Client: The target is the SnoaL-like domain-containing protein from Erysipelotrichaceae.

Target sequence: MDVSKVLENYVAGLNSGKADQVASLFAEECSFVDGGARLLKFPDVVASGREGVKNAFEGVFKTYSVEAKIVKLNPNSMEYDVELAGLHIPCIGAATCNKDGLITEYIVRPR

Starting nanobody: DVQLVESGGGLVQAGGSLRVSCAASGRTSSLFAMGWFRQAPGKEREFVAAIEANGNVMYYADSVKGRFTISRDSAKNTVYLQMNSLKPEDTAVYYCAAVTRNLGLLVSNSDLFDYWGQGTQVTVSS

This is the structural model for those sequences.
């Protein structure tokens, strides 16, 4: 399945600063694991479900400015750069979607 | 107005497992998150893990990711830290902490937590 459009929409969501926009890309039951911020000595984030994704991003967007740019886009993964409060995080993310095009699993790590 | 009581600490061999618990009482409905910090002798207190009150967002220090699991029982206002694959460097006093506001990634900053337990000793022998 080619989910590159969903990955583009995820980056657009990061740039919007709207937790609901990011969370809307996820299935009601899903897993989200973000290890990207460990490069800045921040904790890894694990979220369960669309509501968990929304809550995690509410926390991030309330506290930090986020800018993101895709560097390389593949059918079900991407290399992208995130600026968290101006601090650079080079990331690689991979998504699995259900038949409705909603993310059921998303994993991010630093590259 | 919130009291935190840790339990479950003890002595365990390297490679072993241990579960510590933190029971919250008082005005617990105001809590946004609960978590664990640890302090070894001669070292600064460091973040271990935290969980949001609704149980759907967890945070882990890099040093414990994959080995420790934080969870909560909302009916009992109790948070658990399951510690597997323990190492001698995990030896510390483990403190339960709680906060009323959404800290996001700042959950690793102990200065921002409102309530603290008295701590429970975990000792990992080689």
């Amino acid at each position: 399945m080619d989910v590159s459009k969903v990955l583009e929409n995820y980056v657009a969501g990061l740039n919007s600063g709207k937790a609901d926009q990011v969370a809307s890309l996820f299935a009601e039951e899903c897993s989200f694991v973000d290890g990207g911020a460990r490069l800045l000595k921040f904790p890894d984030v694990v979220a369960s479900g669309r509501e968990g994704v929304k809550n995690a991003f509410e926390g991030v967007f309330k506290t930090y400015s986020v800018e993101a740019k895709i560097v390389k886009l593949n059918p079900n993964s991407m290399e992208y750069d995130v600026e968290l409060a101006g601090l650079h995080i080079p990331c690689i993310g991979a998504a699995t979607c259900n038949k409705d095009g909603l993310i059921t699993e998303y994993i991010v790590r630093p590259r | 107005d919130v009291q935190l009581v840790e339990s479950g600490g003890g002595l365990v061999q390297a490679g072993g497992s241990l579960r510590v618990s933190c029971a919250a009482s008082g005005r617990t409905s105001s809590l946004f998150a609960m978590g664990w910090f640890r302090q070894a002798p001669g070292k600064e207190r460091e973040f271990v893990a935290a969980i949001e009150a609704n149980g759907n967002v967890m945070y882990y220090a890099d040093s414990v990711k994959g080995r420790f699991t934080i969870s909560r029982d909302s009916a009992k206002n109790t948070v658990y830290l399951q510690m597997n694959s323990l190492k001698p460097e995990d030896t510390a006093v483990y403190y339960c902490a709680a906060v009323t506001r959404n800290l996001g990634l700042l959950v690793s900053n102990s200065d921002l937590f409102d309530y603290w337990g008295q701590g429970t000793q975990v000792t990992v022998s080689s």

Consultant: Every structure and outcome here is predicted rather than measured.

Client: Numbering sequentially along each chain, what do the nanobody replacements E52->Y, N54->K and M58->T do in CDR2?

Consultant: They are expected to hurt badly. Originally, E52 and N54 graze the target's N55, while M58 rests against the target's V46 and shares a backbone hydrogen bond with it. The variant cannot be placed reliably, and no single replacement can be blamed.

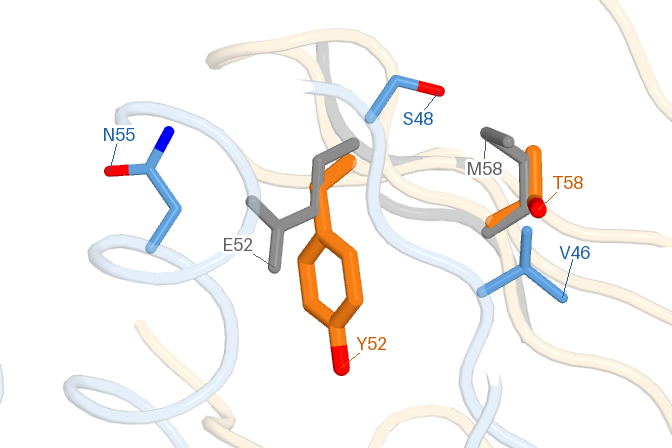
M58->T and E52->Y overlaid on the earlier pose, with old side chains gray, new ones orange and target V46, S48 and N55 blue. Each close-up shows one of several predicted models, with close polar atoms joined by dashes; the text counts only contacts that most of the models share.

Client: What about L31->I in CDR1?

Consultant: Predicted affinity is far lower. L31 has no lasting contact with the target, yet with isoleucine the binding position becomes uncertain. The contacts don't explain this.

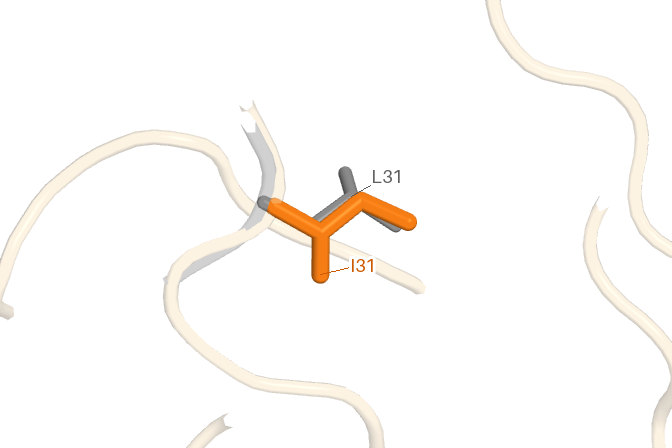
L31->I overlaid on the earlier pose, with no target residue close enough to draw.

Client: And L103->I in CDR3?

Consultant: That is expected to help, and it becomes the best design so far. Both side chains merely brush the target's T63, so the contacts offer no reason for the gain.

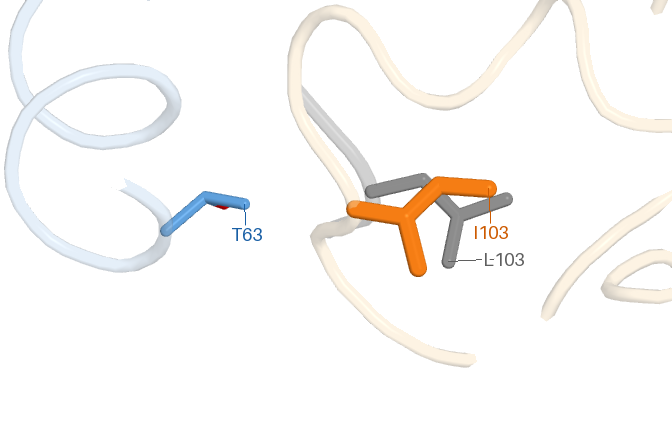
L103->I beside target T63.

Client: With I103 in place, how does M58->F fare?

Consultant: It is predicted to bind far better and is carried forward. Like methionine, phenylalanine lies against the target's V46 and makes the backbone hydrogen bond. The binder's N54 also settles against the target's N55. A broad, rigid ring may cover the hydrophobic valine better than a flexible chain does.

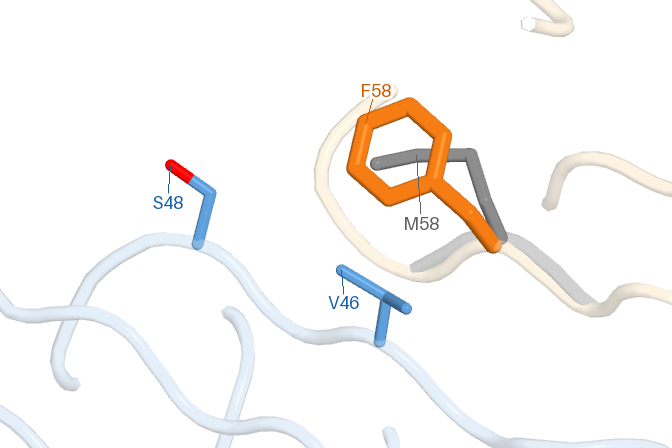
M58->F with target V46 and S48.

Client: What does Y59->F do next door?

Consultant: Predicted affinity is about the same, so Y59 stays. Either ring sits against the target's P43 and V45, although the binder's N54 loses its packing with target N55. The tyrosine hydroxyl appears dispensable.

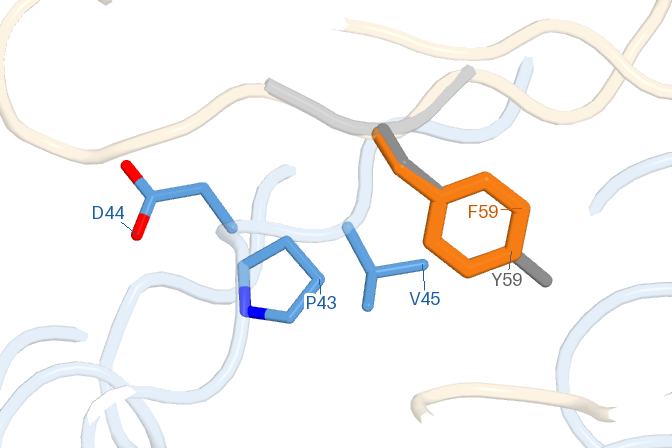
Y59->F with target P43, D44 and V45.

Client: How does a trial of E52->Q turn out?

Consultant: It is expected to make little difference and is not kept. Glutamate skims the target's N55, and glutamine skims both N55 and A56. The binder's L105 also reaches target V60. A negative charge seems unnecessary at position 52.

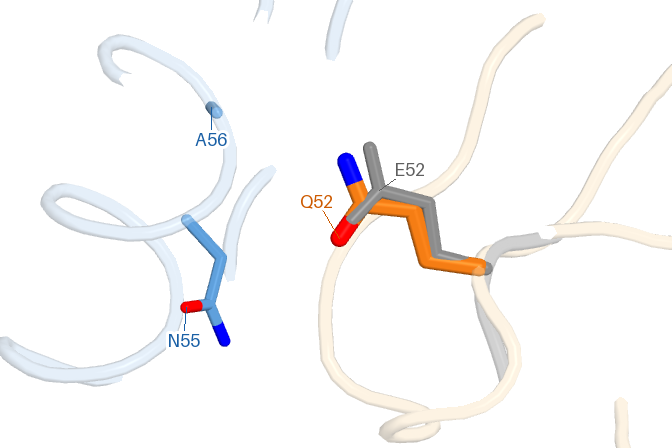
E52->Q near target N55 and A56.

Client: What about T100->P in CDR3?

Consultant: Binding is predicted to be essentially unchanged, and T100 remains. Neither residue makes steady contact with the target, and the loop apparently tolerates proline's restricted backbone here.

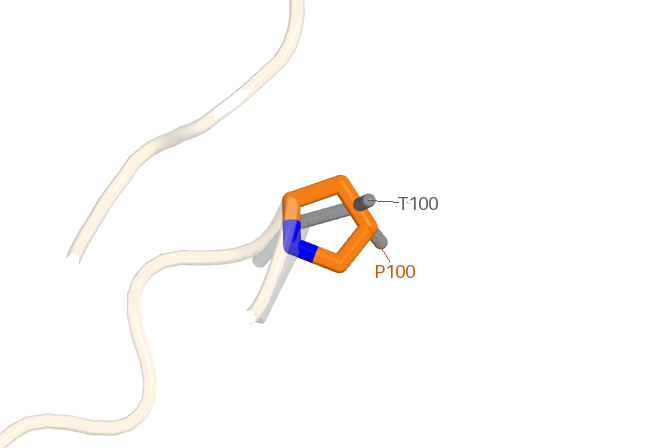
T100->P, with no target residue within drawing range.

Client: Suppose N54->S, V99->T and I103->L come together.

Consultant: The variant is expected to be a stronger binder, making it the best design so far. N54 lies against the target's N55, which the smaller serine only brushes. Position 99 has no lasting target contact either way, and position 103, now leucine again, still grazes target T63. These contacts don't account for the gain, and no one replacement can take the credit.

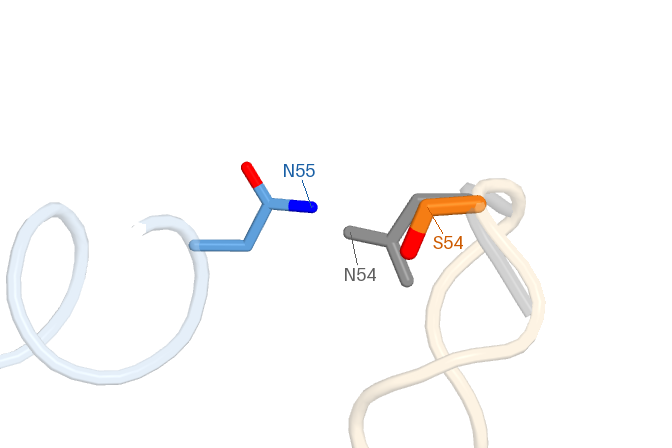
N54->S beside target N55.

Client: From there, what do N56->L, G104->H and S108->Y do?

Consultant: They are predicted to impair binding. The binder's N56 packs against target S48 and G52 and hydrogen-bonds to N55. Leucine keeps the backbone bond to S48 but loses the bond to N55, and leans on E51 and G52.

In CDR3, G104 hardly reaches target G59, whereas histidine meets V45, G59, V60 and Y64. Tyrosine at 108 adds target F42 to serine's contact with P43. Burying a polar histidine or losing the hydrogen bond could outweigh the added packing, but this trial cannot separate them.

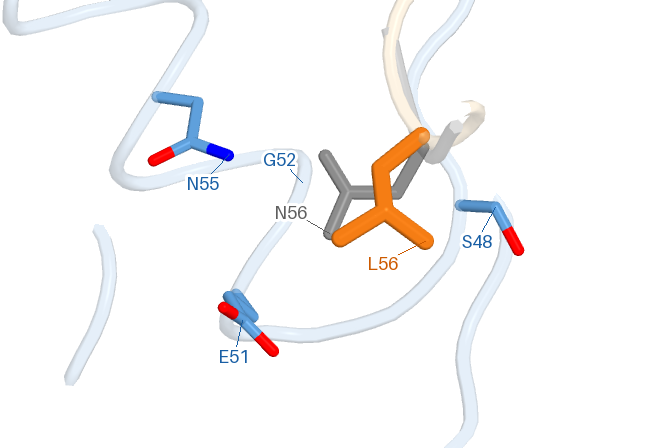
N56->L with target S48, E51, G52 and N55.

Client: And F58->N, L103->Y and S108->Q?

Consultant: Predicted affinity falls sharply. Beforehand, these positions meet the target's V46, T63 and P43, respectively; afterwards, no dependable binding arrangement emerges. Losing the ring beside V46 is a plausible cause, though the other replacements may contribute.

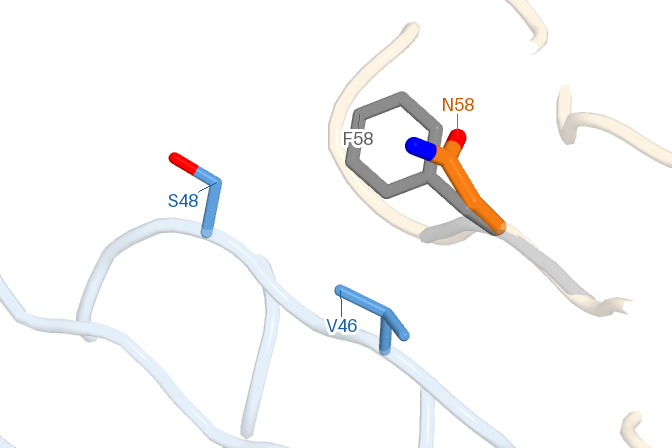
F58->N overlaid on the earlier pose, with target V46 and S48.

Client: What happens with G55->A, F58->Q and N102->A?

Consultant: This is expected to be a much weaker binder. Glutamine at 58 retains the backbone bond to target V46 but loses phenylalanine's packing there. Binder position 55 stays without steady contact, while the light touches at 102 shift from target E58, G59 and K62 to K62 and T63. The binder's N56 also loses its packing with target S48. The result fits a need for hydrophobic cover over V46, without isolating it.

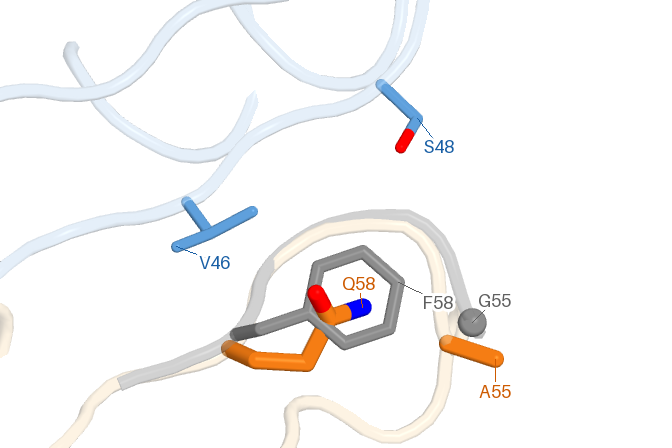
F58->Q and G55->A with target V46 and S48.

Client: How about E52->K alone?

Consultant: It is predicted to bind worse. Lysine hydrogen-bonds to the backbone of target N55, which glutamate only grazes, while the binder's N56 stops packing against target S48. Since neutral glutamine is tolerated, the trouble may be lysine's length or positive charge rather than the missing acid.

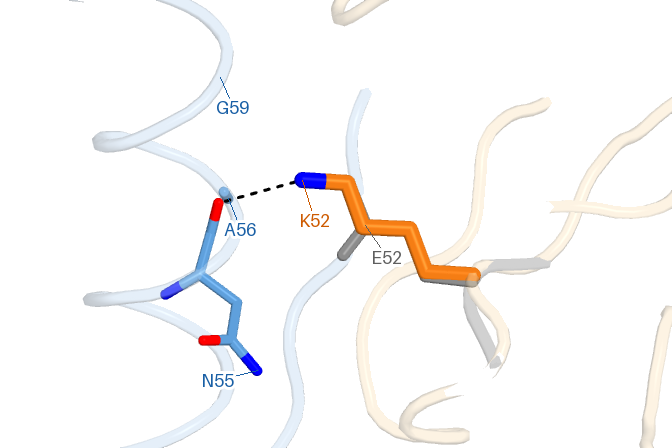
E52->K with target N55, A56 and G59.

Client: What comes of N56->D, V57->L and S108->A?

Consultant: They are expected to hurt considerably. Aspartate keeps asparagine's hydrogen bonds to target S48 and N55 but loses its packing with S48. V57 fits against the target helix at G52, N55 and A56, and leucine trades G52 for A47. Alanine at 108 weakens the contact with target P43. A new charge near target E51 or a poorer fit against the helix could be responsible.

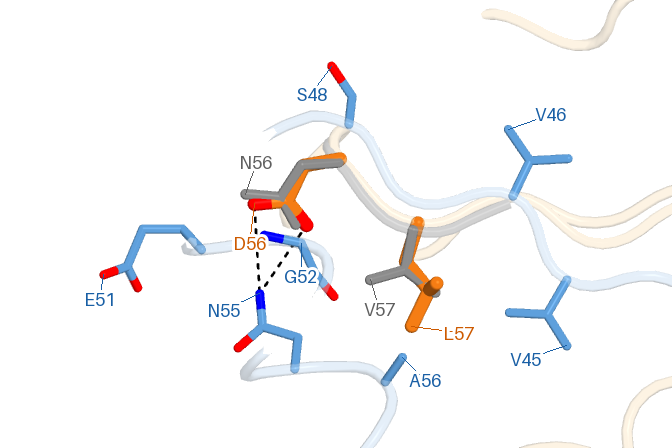
N56->D and V57->L with target V45, V46, S48, E51, G52, N55 and A56.

Client: What about L105->H in CDR3?

Consultant: Predicted affinity is lower. Leucine nestles against the target's aromatic F42 and Y64, while histidine keeps F42 but exchanges Y64 for V45. This oily patch probably suits a nonpolar side chain better than a polar ring.

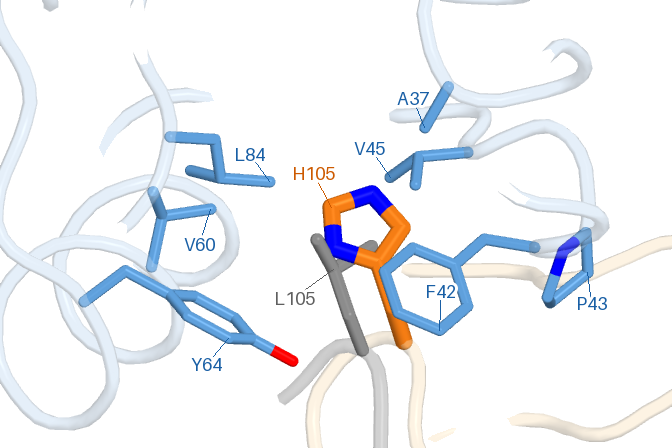
L105->H with target A37, F42, P43, V45, V60, Y64 and L84.

Client: And F58->W?

Consultant: It is predicted to bind about equally well, so F58 stays. Tryptophan preserves both the packing and the backbone bond at target V46 and extends to A47 and S48, while the binder's N56 loses its packing with S48. Phenylalanine seems to supply enough aromatic surface already.

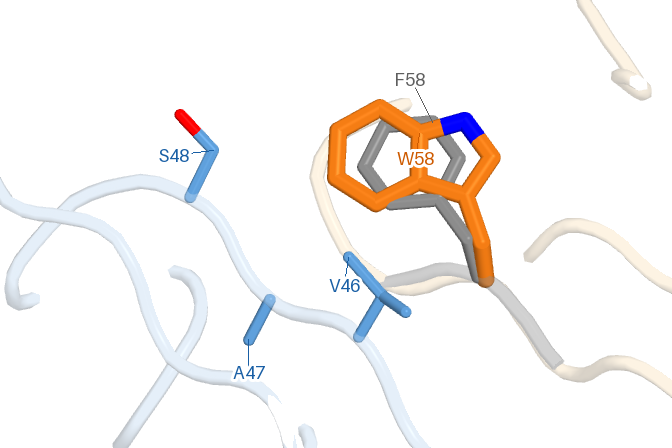
F58->W with target V46, A47 and S48.

Client: What does V57->L do by itself?

Consultant: It is expected to hurt. Leucine again swaps target G52 for A47 while keeping N55 and A56. The neighboring binder residue N56 loses its packing with target S48 and G52 and its hydrogen bond to N55. The longer side chain probably disturbs the close fit of CDR2 against the helix.

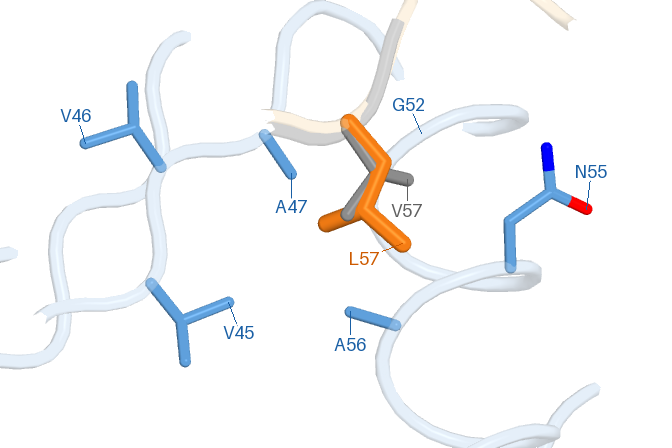
V57->L with target V45, V46, A47, G52, N55 and A56.

Client: How does Y59->S fare?

Consultant: It is predicted to impair binding severely. Serine still touches target P43 and gains a hydrogen bond to the backbone of D44, but gives up tyrosine's contact with V45. The binder's Y60 loses its backbone bond to target D44 and its packing with V46, and the binder's L105 leaves target Y64. New contacts elsewhere don't compensate. Since phenylalanine is tolerated at 59, the ring likely holds this region in place.

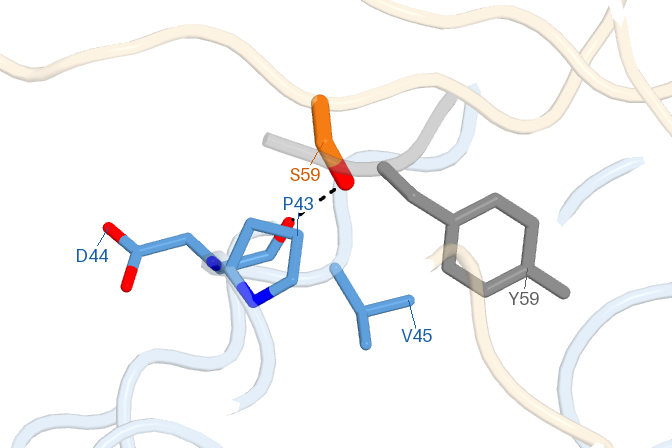
Y59->S with target P43, D44 and V45.

Client: Which design is best overall?

Consultant: The one carrying N54->S, M58->F and V99->T, with position 103 back at its original leucine. It is predicted to bind far better than the starting nanobody, and its interface is modelled with confidence.

Final sequence: DVQLVESGGGLVQAGGSLRVSCAASGRTSSLFAMGWFRQAPGKEREFVAAIEASGNVFYYADSVKGRFTISRDSAKNTVYLQMNSLKPEDTAVYYCAATTRNLGLLVSNSDLFDYWGQGTQVTVSS

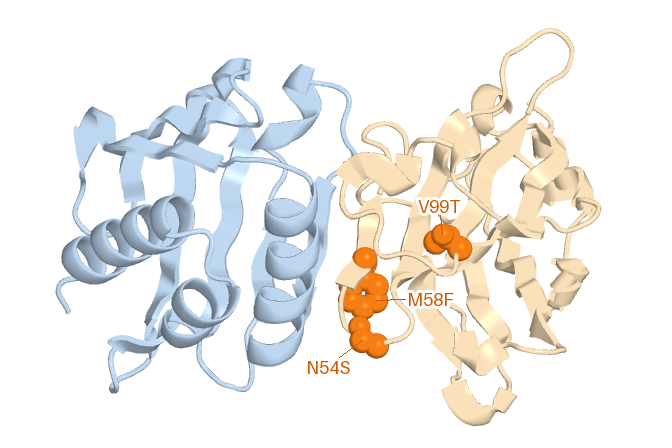
The whole final complex, with the target pale blue, the binder pale orange and side chains that differ from the start as orange spheres.

Client: So what does this target want from a binder?

Consultant: The predictions favor a segment running alongside the target's exposed strand, with backbone hydrogen bonds from binder N56, F58 and Y60 to target S48, V46 and D44. They favor an aromatic side chain at 58 over target V46, and another at 59 against P43 and V45. Facing the target helix, a compact valine suits 57, and asparagine at 56 supplies a hydrogen bond to N55. Nonpolar leucine suits 105, against target F42 and Y64.

The binder's F47 and S108 also meet target P43, and its D62 and K65 form salt bridges with target R38 and D44, though none of these is tested alone.

The predictions argue against serine at binder position 59, leucine at 57, histidine at 105, lysine at 52 and isoleucine at 31. Polar side chains at 58 also look unfavorable, although they appear only alongside other replacements. Extra contacts or a new hydrogen bond do not by themselves raise predicted affinity.